Nanobody variants against a DUF3126 domain-containing protein

The target was a DUF3126 domain-containing protein from Pseudomonadota, and the sequence used may represent a single domain of it. The site comprised β-strands bearing both hydrophobic and charged side chains, together with adjoining loops and an acidic helical segment.

Target sequence: MQAQDVGRLQHYLRGVFGNNRLSVKPPAKPTAPVEVYVGEEFLGVLHRDDEEGEISYAFHMVILDEDLPV

Starting nanobody (VHH) sequence: EVQLVESGGGVVQPGGSLRLSCAASGFIVLIPAMYWYRQAAGIERELIASIYFFGEIWYVDSVKGRFTISRDNSENTMYLQMNSLRAEDTGLYYCTADIVVKEGGLLGKYEYWGQGTLVTVSS

Computed backbone of the complex, before any changes:
């Protein structure tokens, strides 16, 4: 994942989620996953997929059942 | 509590094989990264292999072609298949991981270490 992609993903996700506290952090090591936070809270990981000549990005987020409305 | 537990260490002849396992237990949200380190007597710990949530892998040059790292995300377990073992592979092998847990109502990522498993390659 390139540094330019990180900035573009952050801008897009902030827009989609309506949240300027969302941050996309560049990987700590060359092949490490790109991490997404809101403030200090971990939200998920991003993966760039370029299979079959098309580029897409997958966002893996875990939602705990205990956090859902009662 | 979250814990990492290594297993599979032992004594083996040069040219032999061992398979190490590292199981993560406790309430775990996600494990973005898992690592194997080794430490020979009198030497600093050396990162030898990394595997990430999406399957990307890295090896230090001294183990490439001989060691294979893998992980099972559904079992929160990592493996190291060590083939063609040499005397210089002798040491204490540590499992480490970056683990996402819920703490204080928020998801946070923290570094965890196992206690190590001893590998002895002796003629």
């Amino acid at each position: 994942m390139q540094a330019q992609d990180v900035g573009r993903l952050q801008h897009y996700l902030r827009g989609v989620f309506g949240n300027n506290r969302l941050s996309v952090k560049p990987p700590a090591k060359p092949t490490a996953p790109v991490e997404v936070y809101v403030g200090e809270e971990f939200l998920g990981v991003l993966h760039r997929d370029d299979e079959e000549g098309e580029i897409s990005y997958a966002f893996h987020m875990v939602i705990l059942d205990e956090d859902l409305p009662v | 509590e979250v814990q990492l537990v290594e297993s599979g260490g032992g004594v083996v002849q040069p040219g032999g094989s061992l398979r190490l396992s590292c199981a993560a237990s406790g309430f775990i949200v996600l494990i973005p990264a898992m690592y194997w380190y080794r430490q020979a007597a009198g030497i600093e710990r050396e990162l030898i292999a990394s595997i990430y949530f999406f399957g990307e892998i890295w090896y230090v040059d001294s183990v490439k072609g001989r060691f294979t790292i893998s992980r099972d995300n559904s079992e929160n377990t990592m493996y190291l298949q060590m083939n063609s073992l040499r005397a210089e592979d002798t040491g204490l092998y540590y499992c480490t991981a970056d683990i996402v847990v819920k703490e204080g109502g928020l998801l946070g990522k923290y570094e965890y270490w196992g206690q190590g498993t001893l590998v002895t390659v002796s003629s």

All structures and changes in binding described here were predicted, not measured. Residues are numbered sequentially along each chain rather than by an antibody scheme. Each design introduced one binder mutation into the current lead, initially the starting nanobody, and was compared with that lead.

(1) The V29F variant showed greatly reduced predicted binding to the target. Binder V29, in CDR1, had rested against target V62 and L64, whereas the phenylalanine variant could not be placed reliably. This aliphatic patch may have room for a small branched side chain but not for an aromatic ring. Valine was retained.

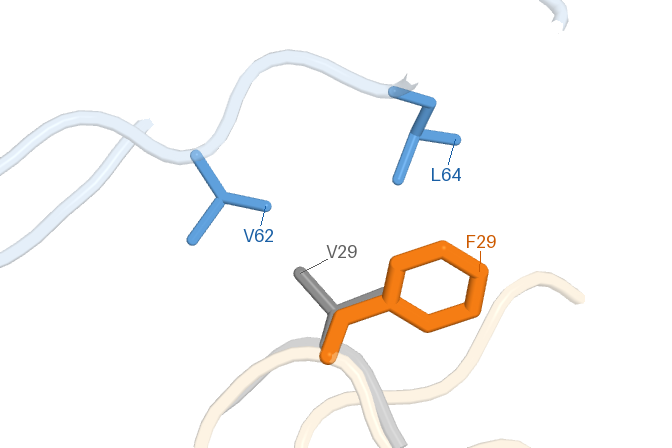
Close-up of V29F with target V62 and L64, showing the old side chain in gray, the new one in orange and target residues in blue. The close-ups each come from a single predicted structure, whose polar contacts are dashed; only those that persist from model to model count as bonds in the text.

(2) Relative to the current lead, V100R made the modelled interaction much weaker. In CDR3, V100 had made a nonpolar contact with target F42. No dependable binding geometry emerged with arginine, so the cause can only be inferred: a long, charged side chain probably fitted poorly where valine had met the ring. The mutation was discarded.

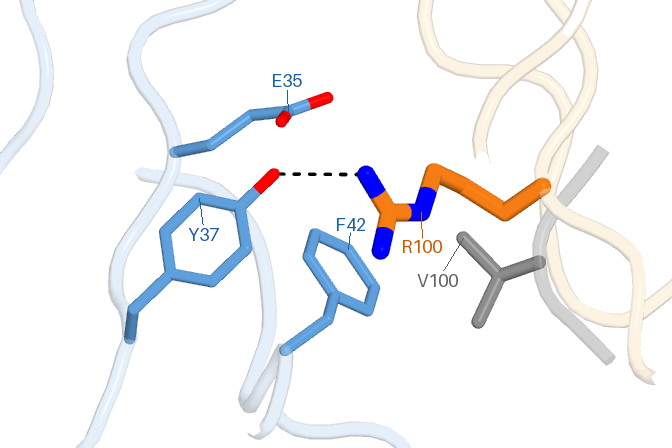
Close-up of V100R with target E35, Y37 and F42.

(3) F53V was of interest because it left predicted binding about the same. F53, in CDR2, had lain against target H60, while valine found no consistent partner. Binder F54 took up a contact with H60, which may have compensated, although several other contacts lapsed, including a backbone hydrogen bond between binder L107 and target E41. The lead was unchanged.

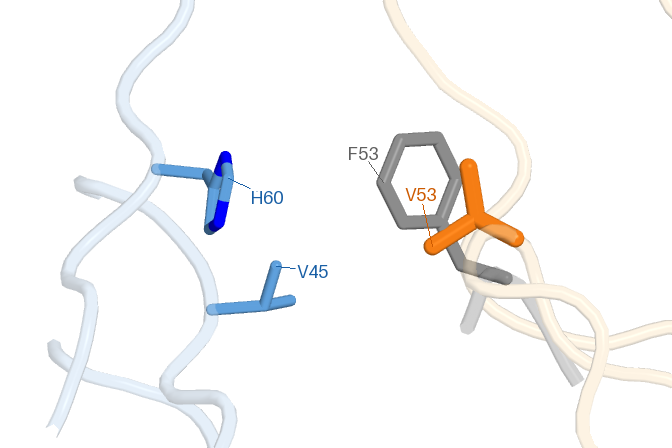
Close-up of F53V with target V45 and H60.

(4) The K102H variant showed reduced computed binding. The CDR3 lysine had leaned on target L64 and formed salt bridges with E66 and D67 in the target's helical segment. Histidine is shorter and mostly uncharged at neutral pH, so it probably could not replace these ion pairs, though its modelled placement was too uncertain to confirm this. Lysine was kept.

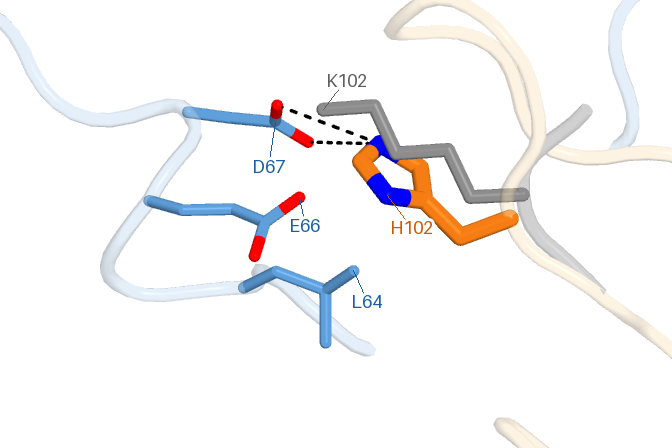
Close-up of K102H with target L64, E66 and D67.

(5) Relative to the current lead, F54T made the predicted interaction neither appreciably stronger nor weaker. The CDR2 phenylalanine had covered target P33, V45, L46 and H47, whereas threonine only grazed H47. Elsewhere, binder L30 exchanged target F42 and V45 for V62, and binder F27 left target L64. New contacts of binder P32 with target P33 and binder S50 with target T31 may have helped offset the missing ring. The mutation was not adopted.

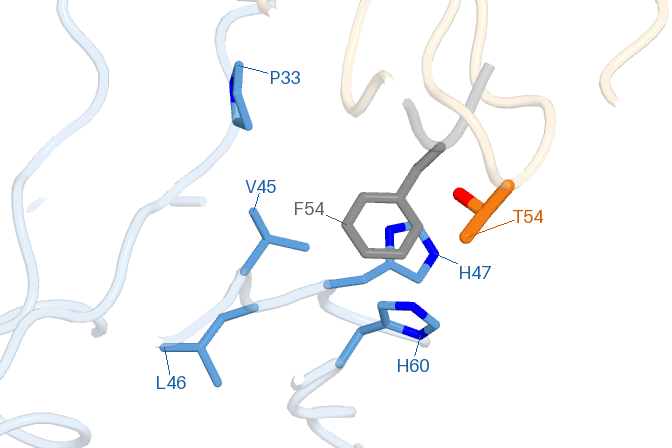
Close-up of F54T with target P33, V45, L46, H47 and H60.

(6) F54L merited a look because it scarcely moved predicted binding. Of the ring's partners, leucine retained only target H47. Binder F27, L30 and P32 changed contacts as in design 5, and binder Y52 also reached target H47. In this background, the surrounding loops appeared able to adjust to a smaller residue at position 54. The lead kept phenylalanine.

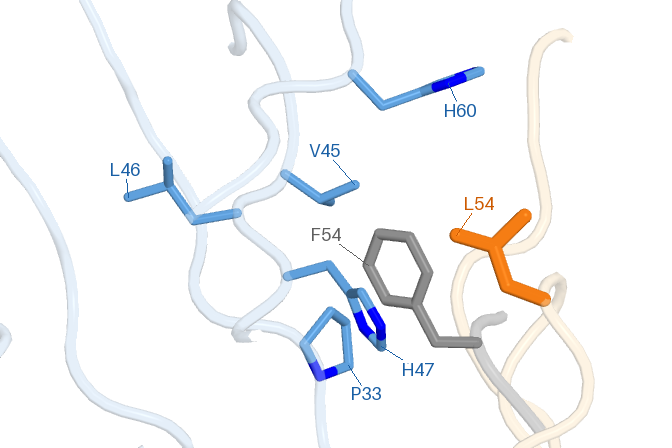
Close-up of F54L with target P33, V45, L46, H47 and H60.

(7) The Y52N variant showed greatly improved predicted binding. Y52, in CDR2, had lain across target loop residues T31, A32 and P33. Asparagine stayed against T31 and formed a hydrogen bond to its backbone. In addition, binder S50 gained a hydrogen bond to target T31, binder P32 met target P33, and framework L47 met target P30, although the backbone hydrogen bond between binder L107 and target E41 was lost. The compact amide probably let the target loop settle closer while satisfying a backbone polar group. This design became the current lead.

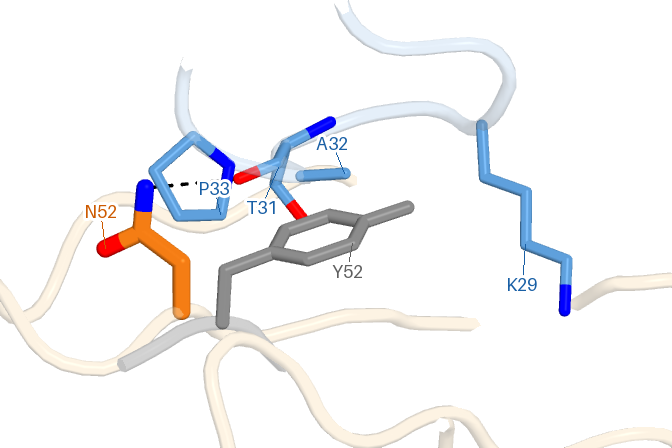
Close-up of Y52N with target K29, T31, A32 and P33.

(8) Relative to the current lead, P32L made the modelled interaction stronger. The CDR1 proline had touched target P33 and V45, and leucine kept both while extending to target E35 and F42. Its longer nonpolar side chain plausibly covered the strand surface better, outweighing the contacts that binder F27, V29 and L30 lost with target L64, V62 and F42, respectively. The lead became Y52N+P32L.

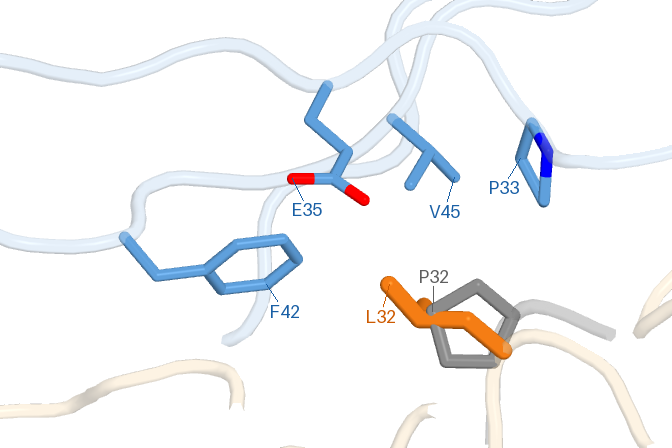
Close-up of P32L with target P33, E35, F42 and V45.

(9) G108I was informative because it had little effect on computed binding. G108, in CDR3, had only brushed target F42, and isoleucine made similarly marginal contact with target E40. Binder L107 gained target L64, while binder L32 lost target V45. The added hydrophobic bulk apparently found little surface to bury, and glycine was retained.

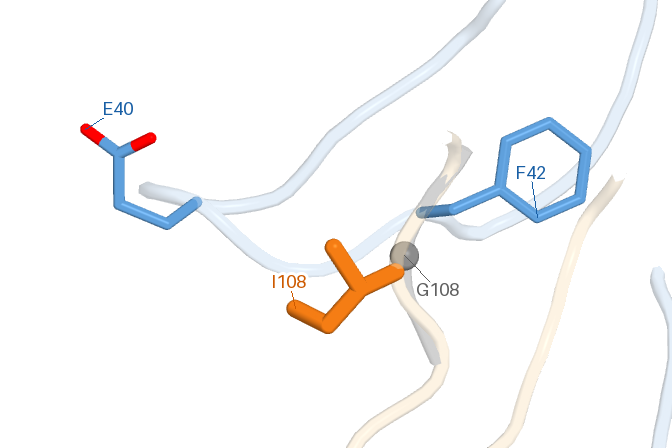
Close-up of G108I with target E40 and F42.

(10) The F53L variant showed improved predicted binding. In the current lead, F53 of CDR2 had no persistent target contact, whereas leucine settled against target P33, displacing binder N52 from that contact. Leucine may fit the proline ring better than a rigid aromatic group does, while offering reach that valine lacked in the earlier background of design 3. The lead became Y52N+P32L+F53L.

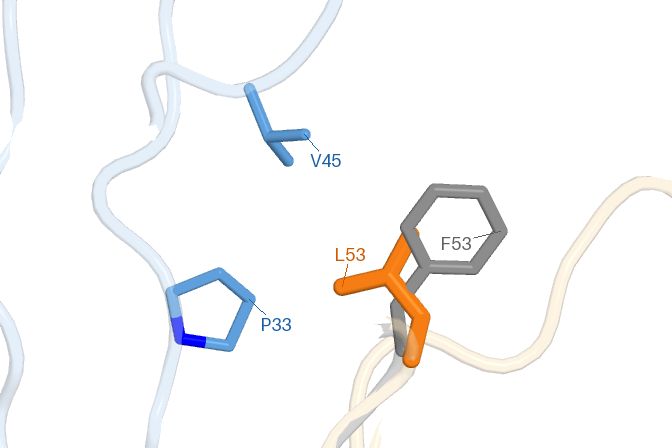
Close-up of F53L with target P33 and V45.

(11) Relative to the current lead, L107K left the predicted interaction about as strong as before. Both residues at this CDR3 position lay against target F42 and shared a main-chain hydrogen bond with it. Lysine added a salt bridge and a backbone hydrogen bond with target E41 and touched target L64 instead of V62, while binder K102 lost its contact with L64. The cost of desolvating the charges may have cancelled the polar gains. Leucine was kept.

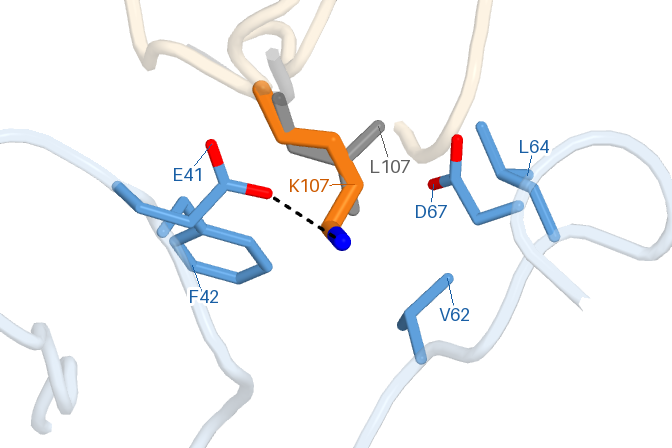
Close-up of L107K with target E41, F42, V62, L64 and D67.

(12) N52L was of interest because it severely impaired modelled binding. Leucine resembles asparagine in size but has no polar side-chain atoms; it lost the hydrogen bond to the target T31 backbone and only skimmed T31 and P33. Binder L47 and S50 disengaged from target P30, as did binder L53 from target P33. New contacts from binder A33 and W58 evidently did not compensate. Together with design 7, this suggested that position 52 depended on hydrogen bonding, beyond simply being smaller than tyrosine. Asparagine was retained.

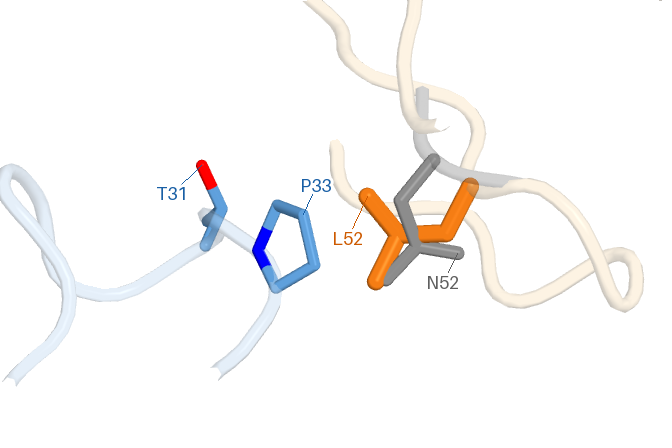
Close-up of N52L with target T31 and P33.

(13) The V100A variant showed essentially unchanged predicted binding. Alanine preserved the CDR3 contact with target F42, and binder K109 also came against that ring, perhaps making up for the lost methyl groups. Considered alongside design 2, the position appeared to accept small nonpolar residues much more readily than a large charged one. The lead kept valine.

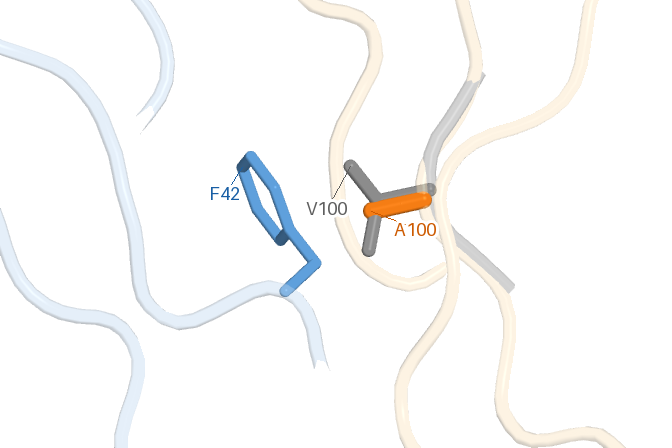
Close-up of V100A with target F42.

(14) Relative to the current lead, F54W made the computed interaction neither clearly stronger nor weaker. F54 now lay against target V45, H47 and H60, and tryptophan kept the first two while exchanging H60 for P33. Binder N52 and L107 gained contacts with target P33 and L64, respectively. The larger ring seemed to serve as an equivalent aromatic surface, and it was not carried forward.

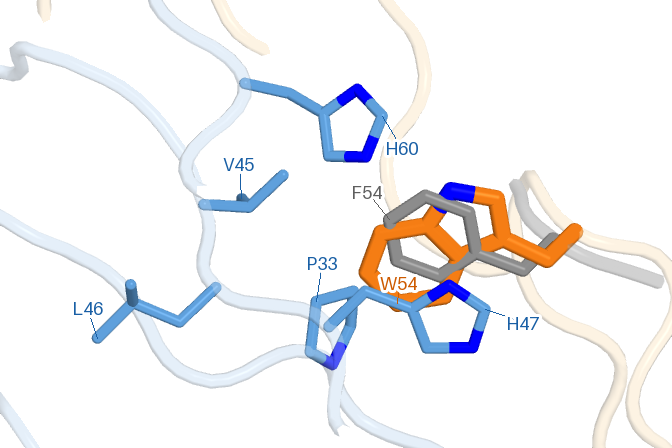
Close-up of F54W with target P33, V45, L46, H47 and H60.

(15) E56D merited a look because it hardly altered predicted binding. The CDR2 glutamate had touched target T31 and formed a hydrogen bond to target H47. Aspartate, one methylene shorter, kept only the T31 contact. The hydrogen bond therefore seemed to contribute little, as is common where water can compete. Glutamate remained in the lead.

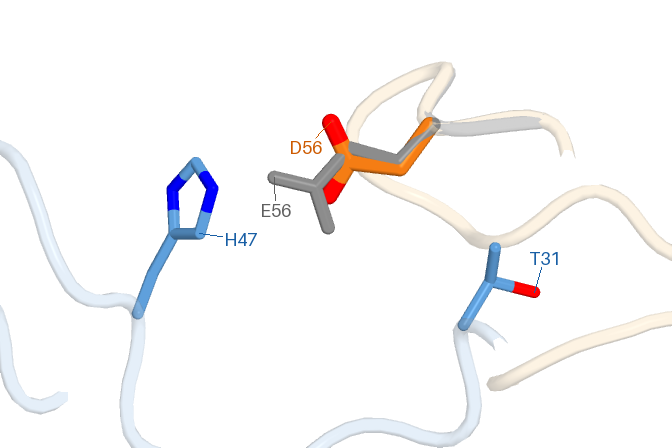
Close-up of E56D with target T31 and H47.

(16) The T96Q variant showed about the same modelled binding as the current lead. T96, at the base of CDR3, had scarcely reached target K29. The longer glutamine formed a hydrogen bond to that lysine, but the salt bridge from binder E111 to the same residue disappeared. One polar partner had apparently replaced another without net benefit, and threonine was kept.

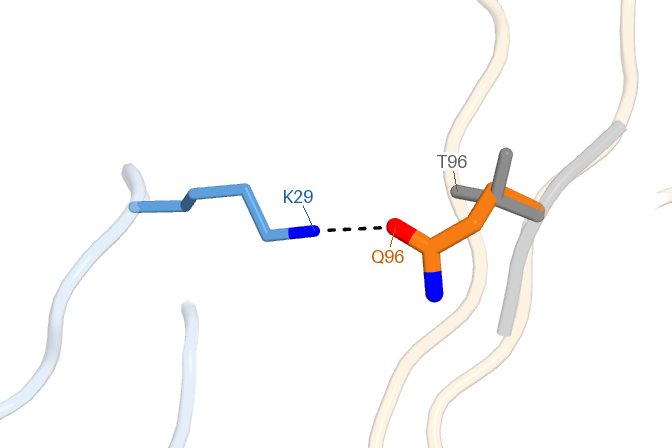
Close-up of T96Q with target K29.

(17) Relative to the current lead, S50T neither strengthened nor weakened the predicted interaction appreciably. Like serine, threonine at this CDR2 position formed hydrogen bonds to target T31 and the backbone of target P30. The shared hydroxyl probably accounted for their equivalence, with the extra methyl group merely tolerated. The lead was unchanged.

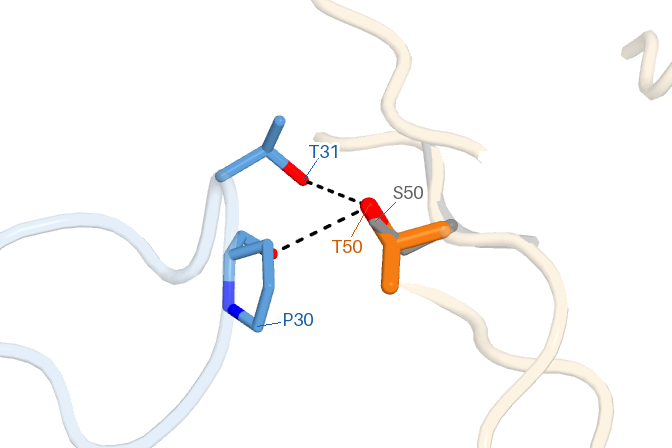
Close-up of S50T with target P30 and T31.

(18) F54T, now made in the Y52N+P32L+F53L background, was informative because it greatly impaired predicted binding. The ring's contacts with target V45, H47 and H60 gave way to a glancing contact with H47. Binder E56 also lost its hydrogen bond to target H47, although design 15 suggested that this alone mattered little. Unlike in design 5, no new contacts appeared elsewhere, so the remodelled interface may have been less able to adjust to losing the ring. Phenylalanine was retained.

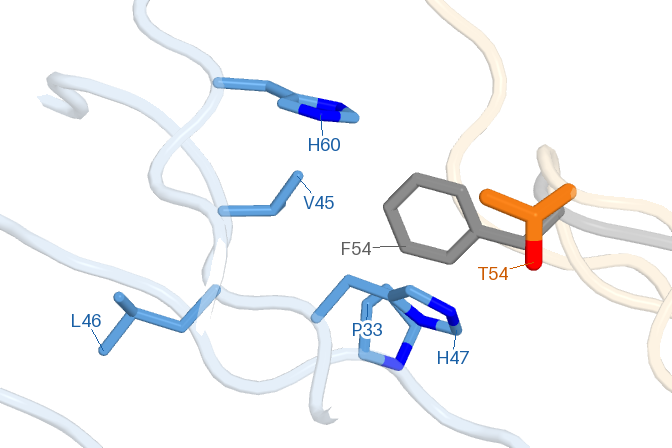
Close-up of F54T with target P33, V45, L46, H47 and H60.

The best design overall was design 10, Y52N+P32L+F53L. It was predicted to bind far better than the starting nanobody, and its interface was modelled with confidence.

Final nanobody sequence: EVQLVESGGGVVQPGGSLRLSCAASGFIVLILAMYWYRQAAGIERELIASINLFGEIWYVDSVKGRFTISRDNSENTMYLQMNSLRAEDTGLYYCTADIVVKEGGLLGKYEYWGQGTLVTVSS

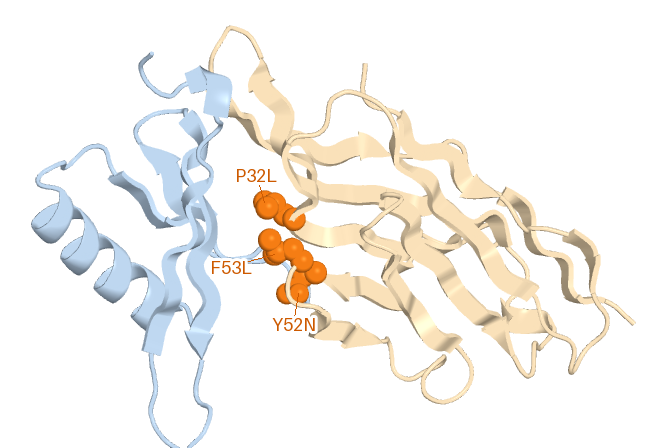
The whole final complex, with the target in pale blue, the binder in pale orange and the side chains that differ from the start as orange spheres.

The predictions favored compact polar side chains against target P30 and T31: asparagine at binder position 52 and a hydroxyl, from serine or threonine, at position 50. Nonpolar coverage was preferred alongside them, with binder L53 on target P33, binder L32 spanning target P33, F42 and V45, and phenylalanine or tryptophan at binder position 54 over target V45 and H47. Small nonpolar residues suited binder position 29 (valine, against target L64) and position 100 (valine or alanine, against target F42). Binder position 107 kept its main-chain hydrogen bond to target F42 as either leucine or lysine, and lysine was favored at binder position 102, facing target E66 and D67. Binder K109 and E111 formed further salt bridges with target E35 and K29, respectively, but were not varied.

The predictions argued against an aromatic ring at binder position 29, a long charged residue at 100, histidine at 102, and tyrosine or leucine at 52. Threonine at 54 was also disfavored once the neighboring positions had changed, so a substitution tolerated in one background should be reassessed in the next. Extra polar contacts at 96 and 107, and extra bulk at 108, brought no predicted advantage.